Mutations in a minibinder against a mycobacterial PE domain protein

The binder covered a long, largely helical surface of a PE domain-containing protein from Mycobacteriaceae, where hydrophobic side chains lay among polar and charged ones. The binder had 90 residues in three helices. All structures and binding outcomes were predicted by computation, and none was measured.

Target sequence: MPINSEFSMQPSDVMEAAGQLDALADRIDKVMAVEAPNLTVVAAGRDEVSQRVASTLNDVHTGFADSAGKGSNEAREIAATLRAHTQNVLDSENDFAV

Starting binder sequence: QSLSASLKALKAILKAAKDSKKELTSFFKFFFKIIKDDEELREELEKKKKRLSETFSKVEELAILEILLVEALISGDFDFEEEFEEFEKR

Here is the predicted structure of the unmutated complex.
């Protein structure tokens, strides 16, 4: 990243930061896609206790997936916000550069 | 899926949540230094950062509790009904 760290805001640095957030979201999604099938628990027996354990664990795993998905979506929304702000700044500068 | 496979998956998810929280903290610490002239954007991003960090903290907390329960189930070394009832109250 070719950064001059002495300036308070540089459009190219903000765009690179947005890419880093997308990469984080992609890693979260990838971990969940790989691991989610392994979270589904099959009851060890047909008795009520075994069935209830499996059902409860699978419900918690669904809550997991929902929370992780919200996290990755929110990271992507932040990245989109950063890109939109940067593009608006760049468009304004180009309009008045000459 | 077996409890052993579920335990491995839970540990991977816990690590990802912990690593994500660390990356977010470092990322926003650096990023807020470079955007301090845009207070409206900064406020919006601090709010979103806080919510995102809270989301990963919840994933971490649930993963820790479930790992403990699954480890106890695999070992068979606990009062199954008592420990499971406490987990369901979570």
């Amino acid at each position: 990243m070719p950064i001059n760290s002495e300036f308070s805001m540089q459009p190219s640095d903000v765009m690179e930061a947005a890419g880093q957030l997308d990469a984080l979201a992609d890693r979260i999604d990838k971990v969940m896609a790989v691991e989610a099938p392994n979270l589904t628990v099959v009851a060890a027996g047909r008795d009520e206790v075994s069935q209830r354990v499996a059902s409860t664990l699978n419900d918690v795993h669904t809550g997991f997936a929902d929370s992780a998905g919200k996290g990755s979506n929110e990271a992507r929304e932040i990245a989109a916000t950063l890109r939109a702000h940067t593009q608006n700044v760049l468009d304004s500068e180009n309009d008045f550069a000459v | 899926q077996s409890l052993s496979a579920s335990l491995k998956a839970l540990k991977a998810i816990l690590k990802a949540a912990k690593d994500s929280k660390k990356e977010l903290t470092s990322f926003f610490k650096f990023f807020f230094k470079i955007i301090k002239d845009d207070e409206e954007l900064r406020e919006e991003l601090e709010k979103k950062k806080k919510r995102l960090s809270e989301t990963f903290s919840k994933v971490e907390e649930l993963a820790i509790l479930e790992i403990l329960l699954v480890e106890a189930l695999i070992s068979g070394d606990f009062d199954f009904e008592e420990e499971f009832e406490e987990f369901e109250k979570r």

Each design was built on and compared with the baseline, meaning the best design up to that point, initially the starting binder. Residues belong to the binder unless marked as the target's.

1. E66, in helix 2, lay against target L57 and H61 and hydrogen-bonded to the histidine. E66->M was a predicted loss for binding and was discarded. Methionine reached target L57, V60 and F64 but left H61, suggesting that added hydrophobic contact did not repay the lost polar one.

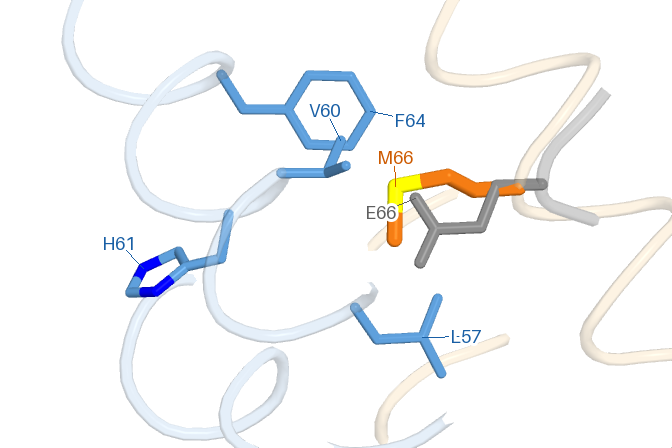
E66->M beside target L57, V60, H61 and F64, with the old side chain gray, the new one orange and target residues blue. The close-ups each come from a single predicted structure, whose polar contacts are dashed; the discussion ignores those that don't recur across predictions.

2. K33, in helix 1, had no stable contact with the target. Predicted affinity following K33->S was essentially unchanged, and the baseline stood. Serine made no contact either, which probably explained the indifference.

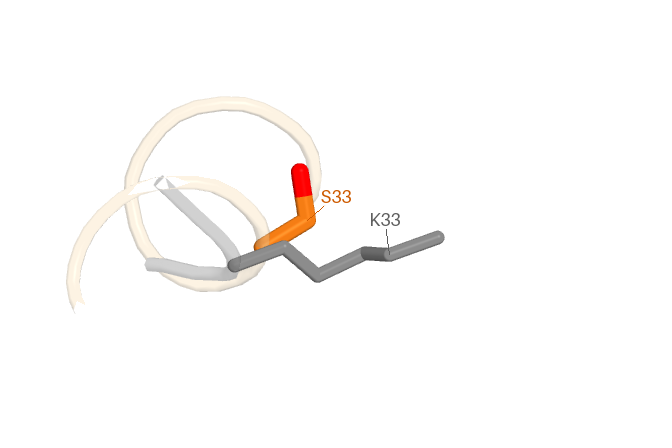
K33->S, with no target residue near enough to draw.

3. Q1->S, F27->L and F84->E were combined. Terminal Q1 had contacted target N38 and the T40 backbone, F27 (helix 1) target A17 and L21, and F84 (helix 3) target R52 and T56. The set appeared to have little effect on modelled binding and was not kept. S1 and E84 made no lasting contacts, while L27 met target Q20 and L21. New packing elsewhere, including I13 on target F64, may have offset the losses.

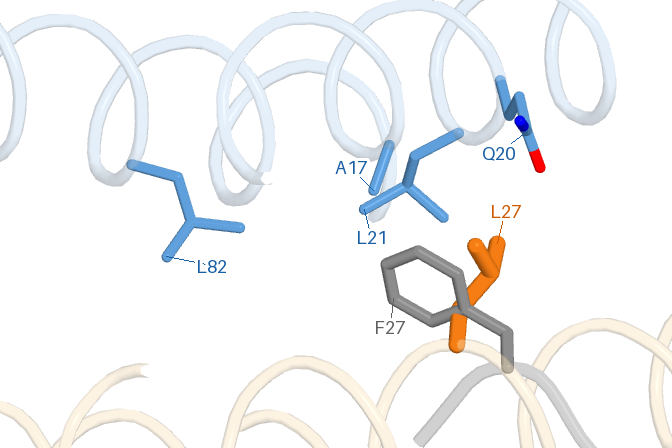
F27->L with target A17, Q20, L21 and L82.

4. F30->Y altered a helix 1 residue without a regular target partner, while E66->M again replaced the glutamate bonded to target H61. The pair disfavored binding in the model and was dropped. Y30 found no partner, and M66 again abandoned H61, making it the likelier cause given design 1.

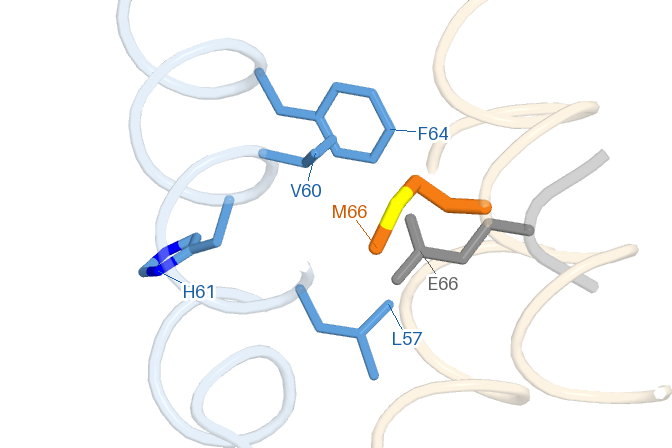
E66->M with target L57, V60, H61 and F64.

5. L69->I and F87->I changed a helix 2 residue grazing target L57 and a helix 3 residue resting on target T56 and V60. Predicted binding held, and the baseline was retained. I69 still grazed L57 and I87 kept V60, so hydrophobic side chains of another shape apparently sufficed.

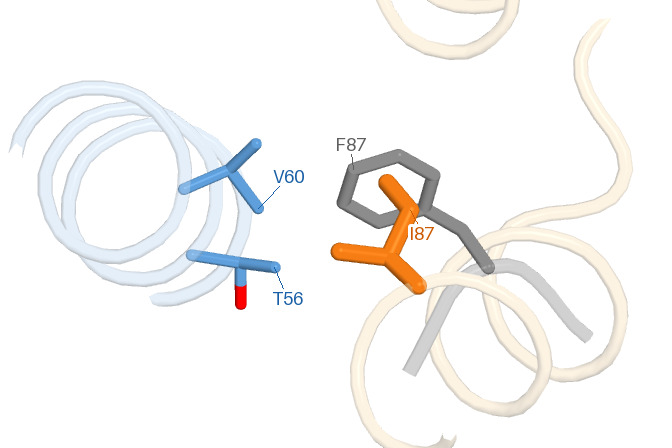
F87->I near target T56 and V60, with the old binder superimposed on the new pose.

6. L52->A shortened a helix 2 side chain lying over target G71 and A75. The computed verdict was stabilizing for binding, and this design became the baseline. Alanine only brushed target E74, but F27 gained target L82 and L45 gained target T81. Removing bulk opposite small target residues may have let the neighboring helices settle together.

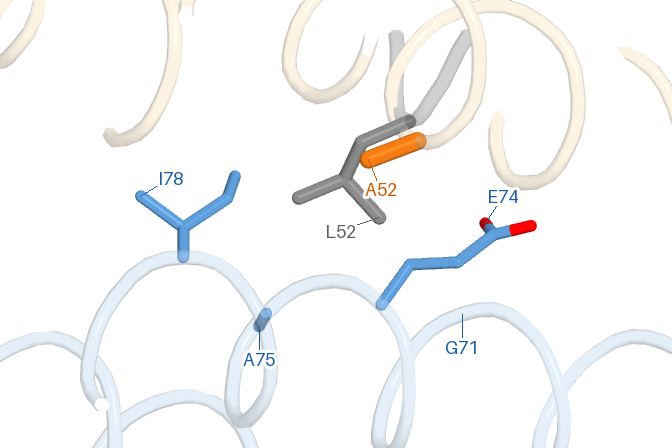
L52->A with target G71, E74, A75 and I78.

7. Q1->N and E88->K were paired. Q1 had touched target N38, while E88, in helix 3, formed a salt bridge with target R52 and a hydrogen bond with target T56. The pair was predicted to be binding-neutral and was not adopted. Neither replacement engaged the target, suggesting that these contacts near the chain ends were dispensable.

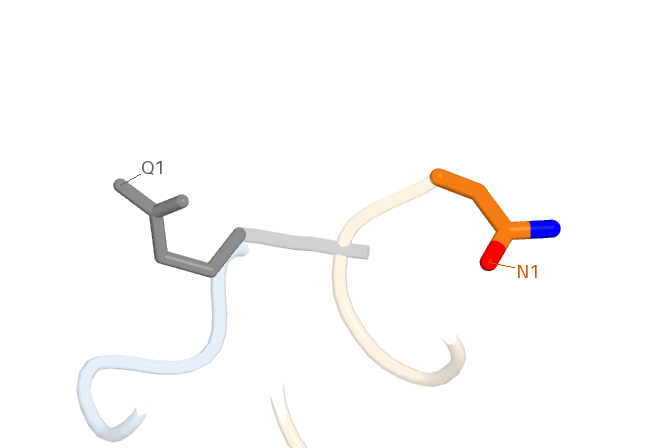
Q1->N, with the old binder superimposed on the new pose and no target residue within drawing range.

8. I34->V, in helix 1, accompanied F87->I; the old residues had rested on target M9 and V60, respectively. Predicted affinity turned out higher, and both mutations entered the baseline. Each kept its partner, while F56 gained target L24 and L73 gained target V53. F87->I had been part of a neutral pair in design 5, hinting at a role for valine, but neither was tested alone and the local contacts offered no clear explanation.

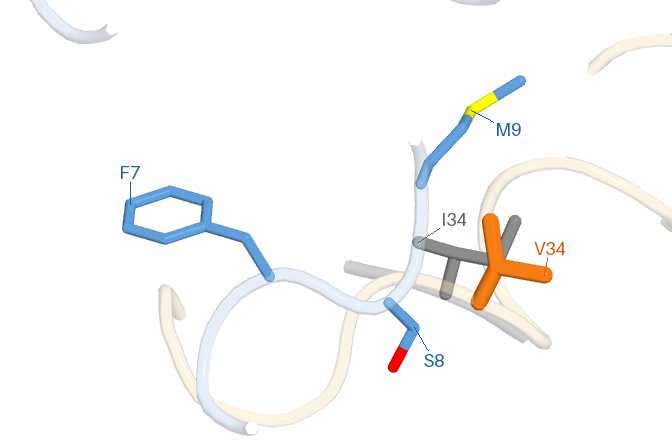
I34->V with target F7, S8 and M9.

9. L24->V, L69->F and F80->I changed one residue in each helix. L24 had lightly touched target L21, L24 and I78, L69 had met target L57, and F80 had covered target V49 and V53. The combination appeared to impair modelled binding and was discarded. F69 kept L57, but V24 and I80 made only marginal contact, and K48 lost its hydrogen bond to target T81. Reduced hydrophobic coverage was a plausible cause, though no mutation was isolated.

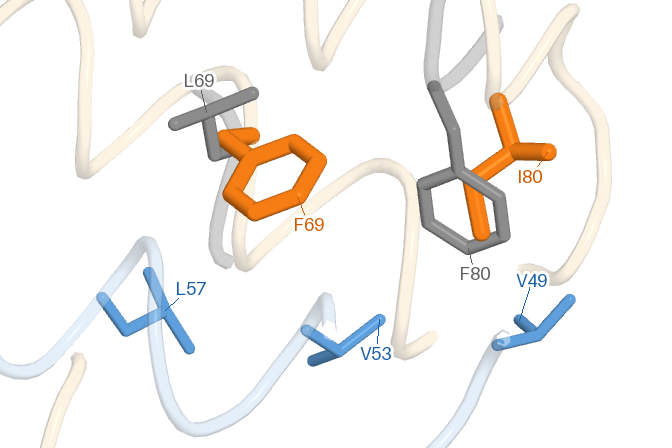
F80->I and L69->F with target V49, V53 and L57.

10. F56->A removed a helix 2 ring that sat against target L24, I28 and G71. This mutation within the binding region strongly disfavored predicted binding and was not kept. Alanine made no sustained contact, and K48 and T55 lost interactions with target T81 and S67. The ring probably filled the space beside the target glycine and anchored the helix.

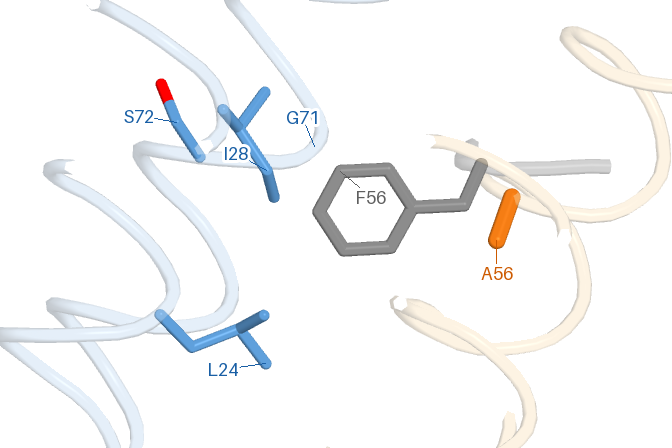
F56->A with target L24, I28, G71 and S72.

11. A5->K and L10->E, in helix 1, were combined with E66->S. A5 had grazed target N38, L10 had lain on target L39 and F64, and E66 had contacted target L57, V60 and the H61 backbone. Predicted binding improved greatly, and all three joined the baseline. K5 leaned on N38, E10 hydrogen-bonded to H61, and S66 made only slight contacts. L62 gained target V60 and G63, and A63 gained target F64. Glutamate may have taken over as the histidine's partner while serine let helix 2 approach, two things E66->M had not provided, but the contributions could not be separated.

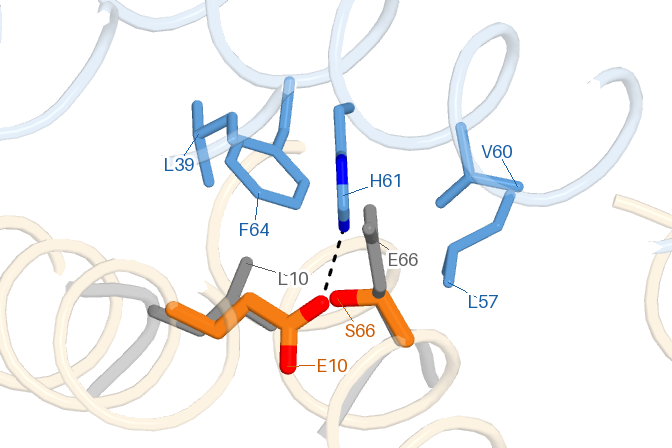
E66->S and L10->E with target L39, L57, V60, H61 and F64.

12. K5->R, A12->I and R51->K altered residues touching target N38, E35 and E74, respectively. The computed verdict was neutral for binding, leaving the baseline in place. Every replacement kept its partner, consistent with tolerant sites and with the two basic substitutions preserving charge.

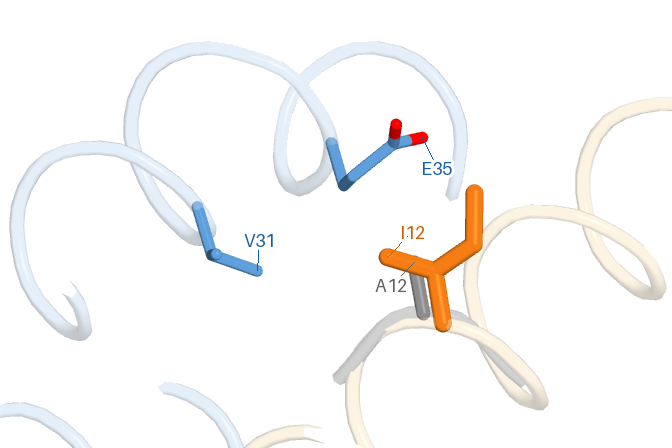
A12->I with target V31 and E35.

13. A17->F and L24->I both fell in helix 1, where A17 had brushed target I28 and L24 had met target L24. They were a predicted loss for binding and were dropped. F17 reached target I28 and A68, I24 only skimmed target L21, and L62 and A63 lost their packing around target F64. The added ring may have wedged helix 2 away, although both β-branched replacements of L24 had appeared in weaker designs.

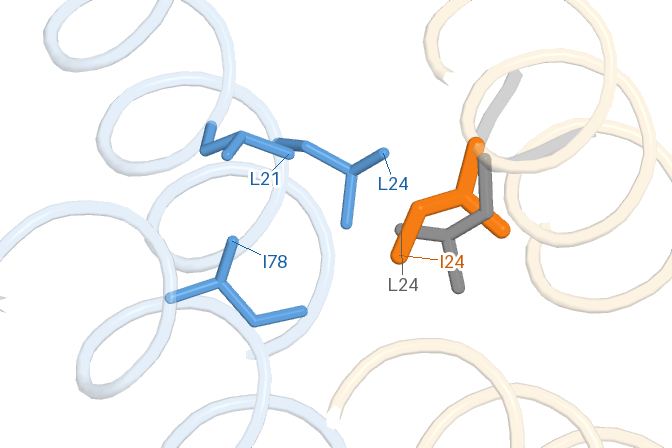
L24->I with target L21, L24 and I78.

14. A63, in helix 2, sat against target F64. Predicted affinity following A63->I was lower, and the baseline stood. Isoleucine still touched F64, but L62 lost target V60, suggesting too little room for a branched side chain.

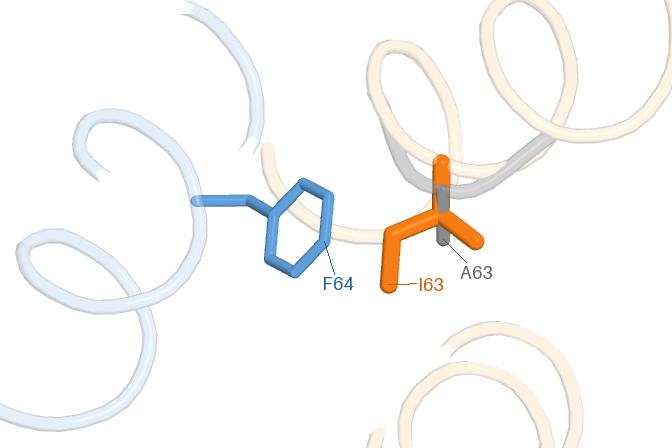
A63->I with target F64.

15. K48->F was combined with A63->I. K48, in helix 2, had lain along target I78 and hydrogen-bonded to target T81, while A63 faced target F64. The pair appeared to impair predicted binding severely and was discarded. The complex could not be modelled reliably, so no new contacts could be assigned. The larger drop than with A63->I alone implicated K48->F.

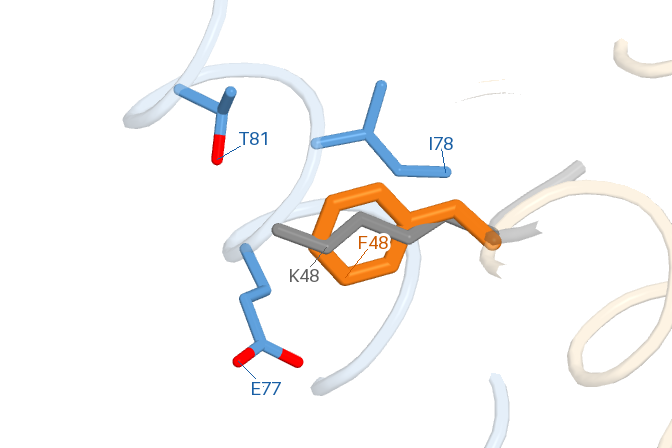
K48->F with target E77, I78 and T81.

16. A12->I, at the contact with target E35, was paired with K48->F, at the contact with target I78 and T81. Together they strongly disfavored modelled binding and were not adopted. I12 kept E35 and F48 kept I78, but the T81 hydrogen bond vanished, and F27 and L45 both lost target L82. Since A12->I had been tolerated in design 12, the ring was the likelier cause, perhaps by displacing its neighbors.

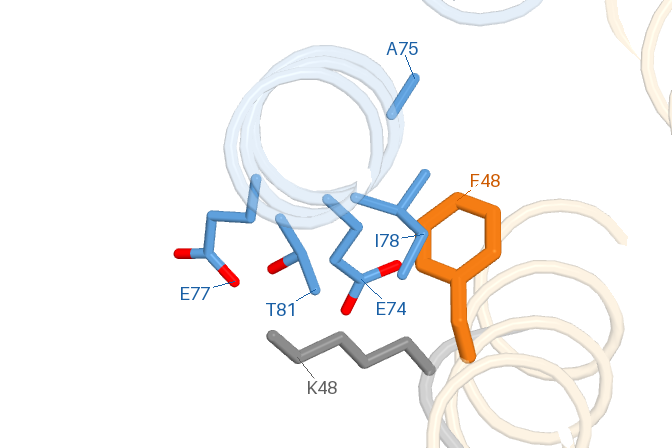
K48->F with target E74, A75, E77, I78 and T81.

The best design overall was design 11, carrying A5->K, L10->E, I34->V, L52->A, E66->S and F87->I. Its interface was modelled confidently, and its predicted binding was far better than that of the starting binder.

Final binder sequence: QSLSKSLKAEKAILKAAKDSKKELTSFFKFFFKVIKDDEELREELEKKKKRASETFSKVEELAILSILLVEALISGDFDFEEEFEEIEKR

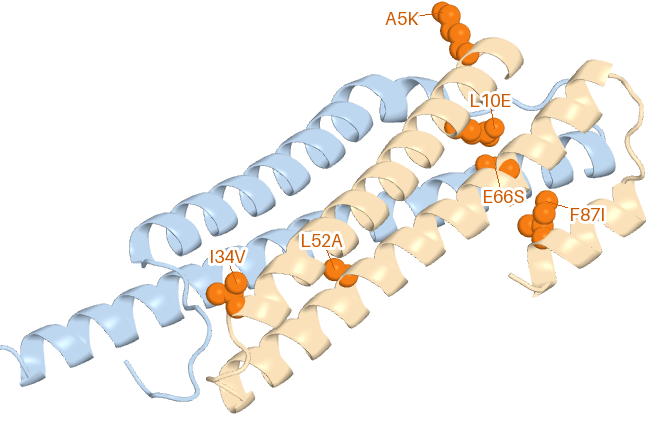
The final complex, with the target pale blue, the binder pale orange and side chains differing from the start as orange spheres.

The predictions favored a long hydrophobic interface anchored by F56 on target L24, I28 and G71. Supporting nonpolar contacts came from I13 near target L39 and F64, from F27, F31 and L45 around target L82, and from F80 on target V49 and V53. Small side chains were preferred at binder positions 52 and 63. Polar partners were favored for target T81, served by K48, and target H61, served by E10 alongside a small S66, although that arrangement was seen only together with K5. Binder positions 1, 33 and 88 appeared permissive. The predictions argued against removing the ring at 56, enlarging 63, or placing phenylalanine at 48 or methionine at 66. Less certainly, they also argued against bulk at 17, β-branching at 24 and a smaller side chain at 80.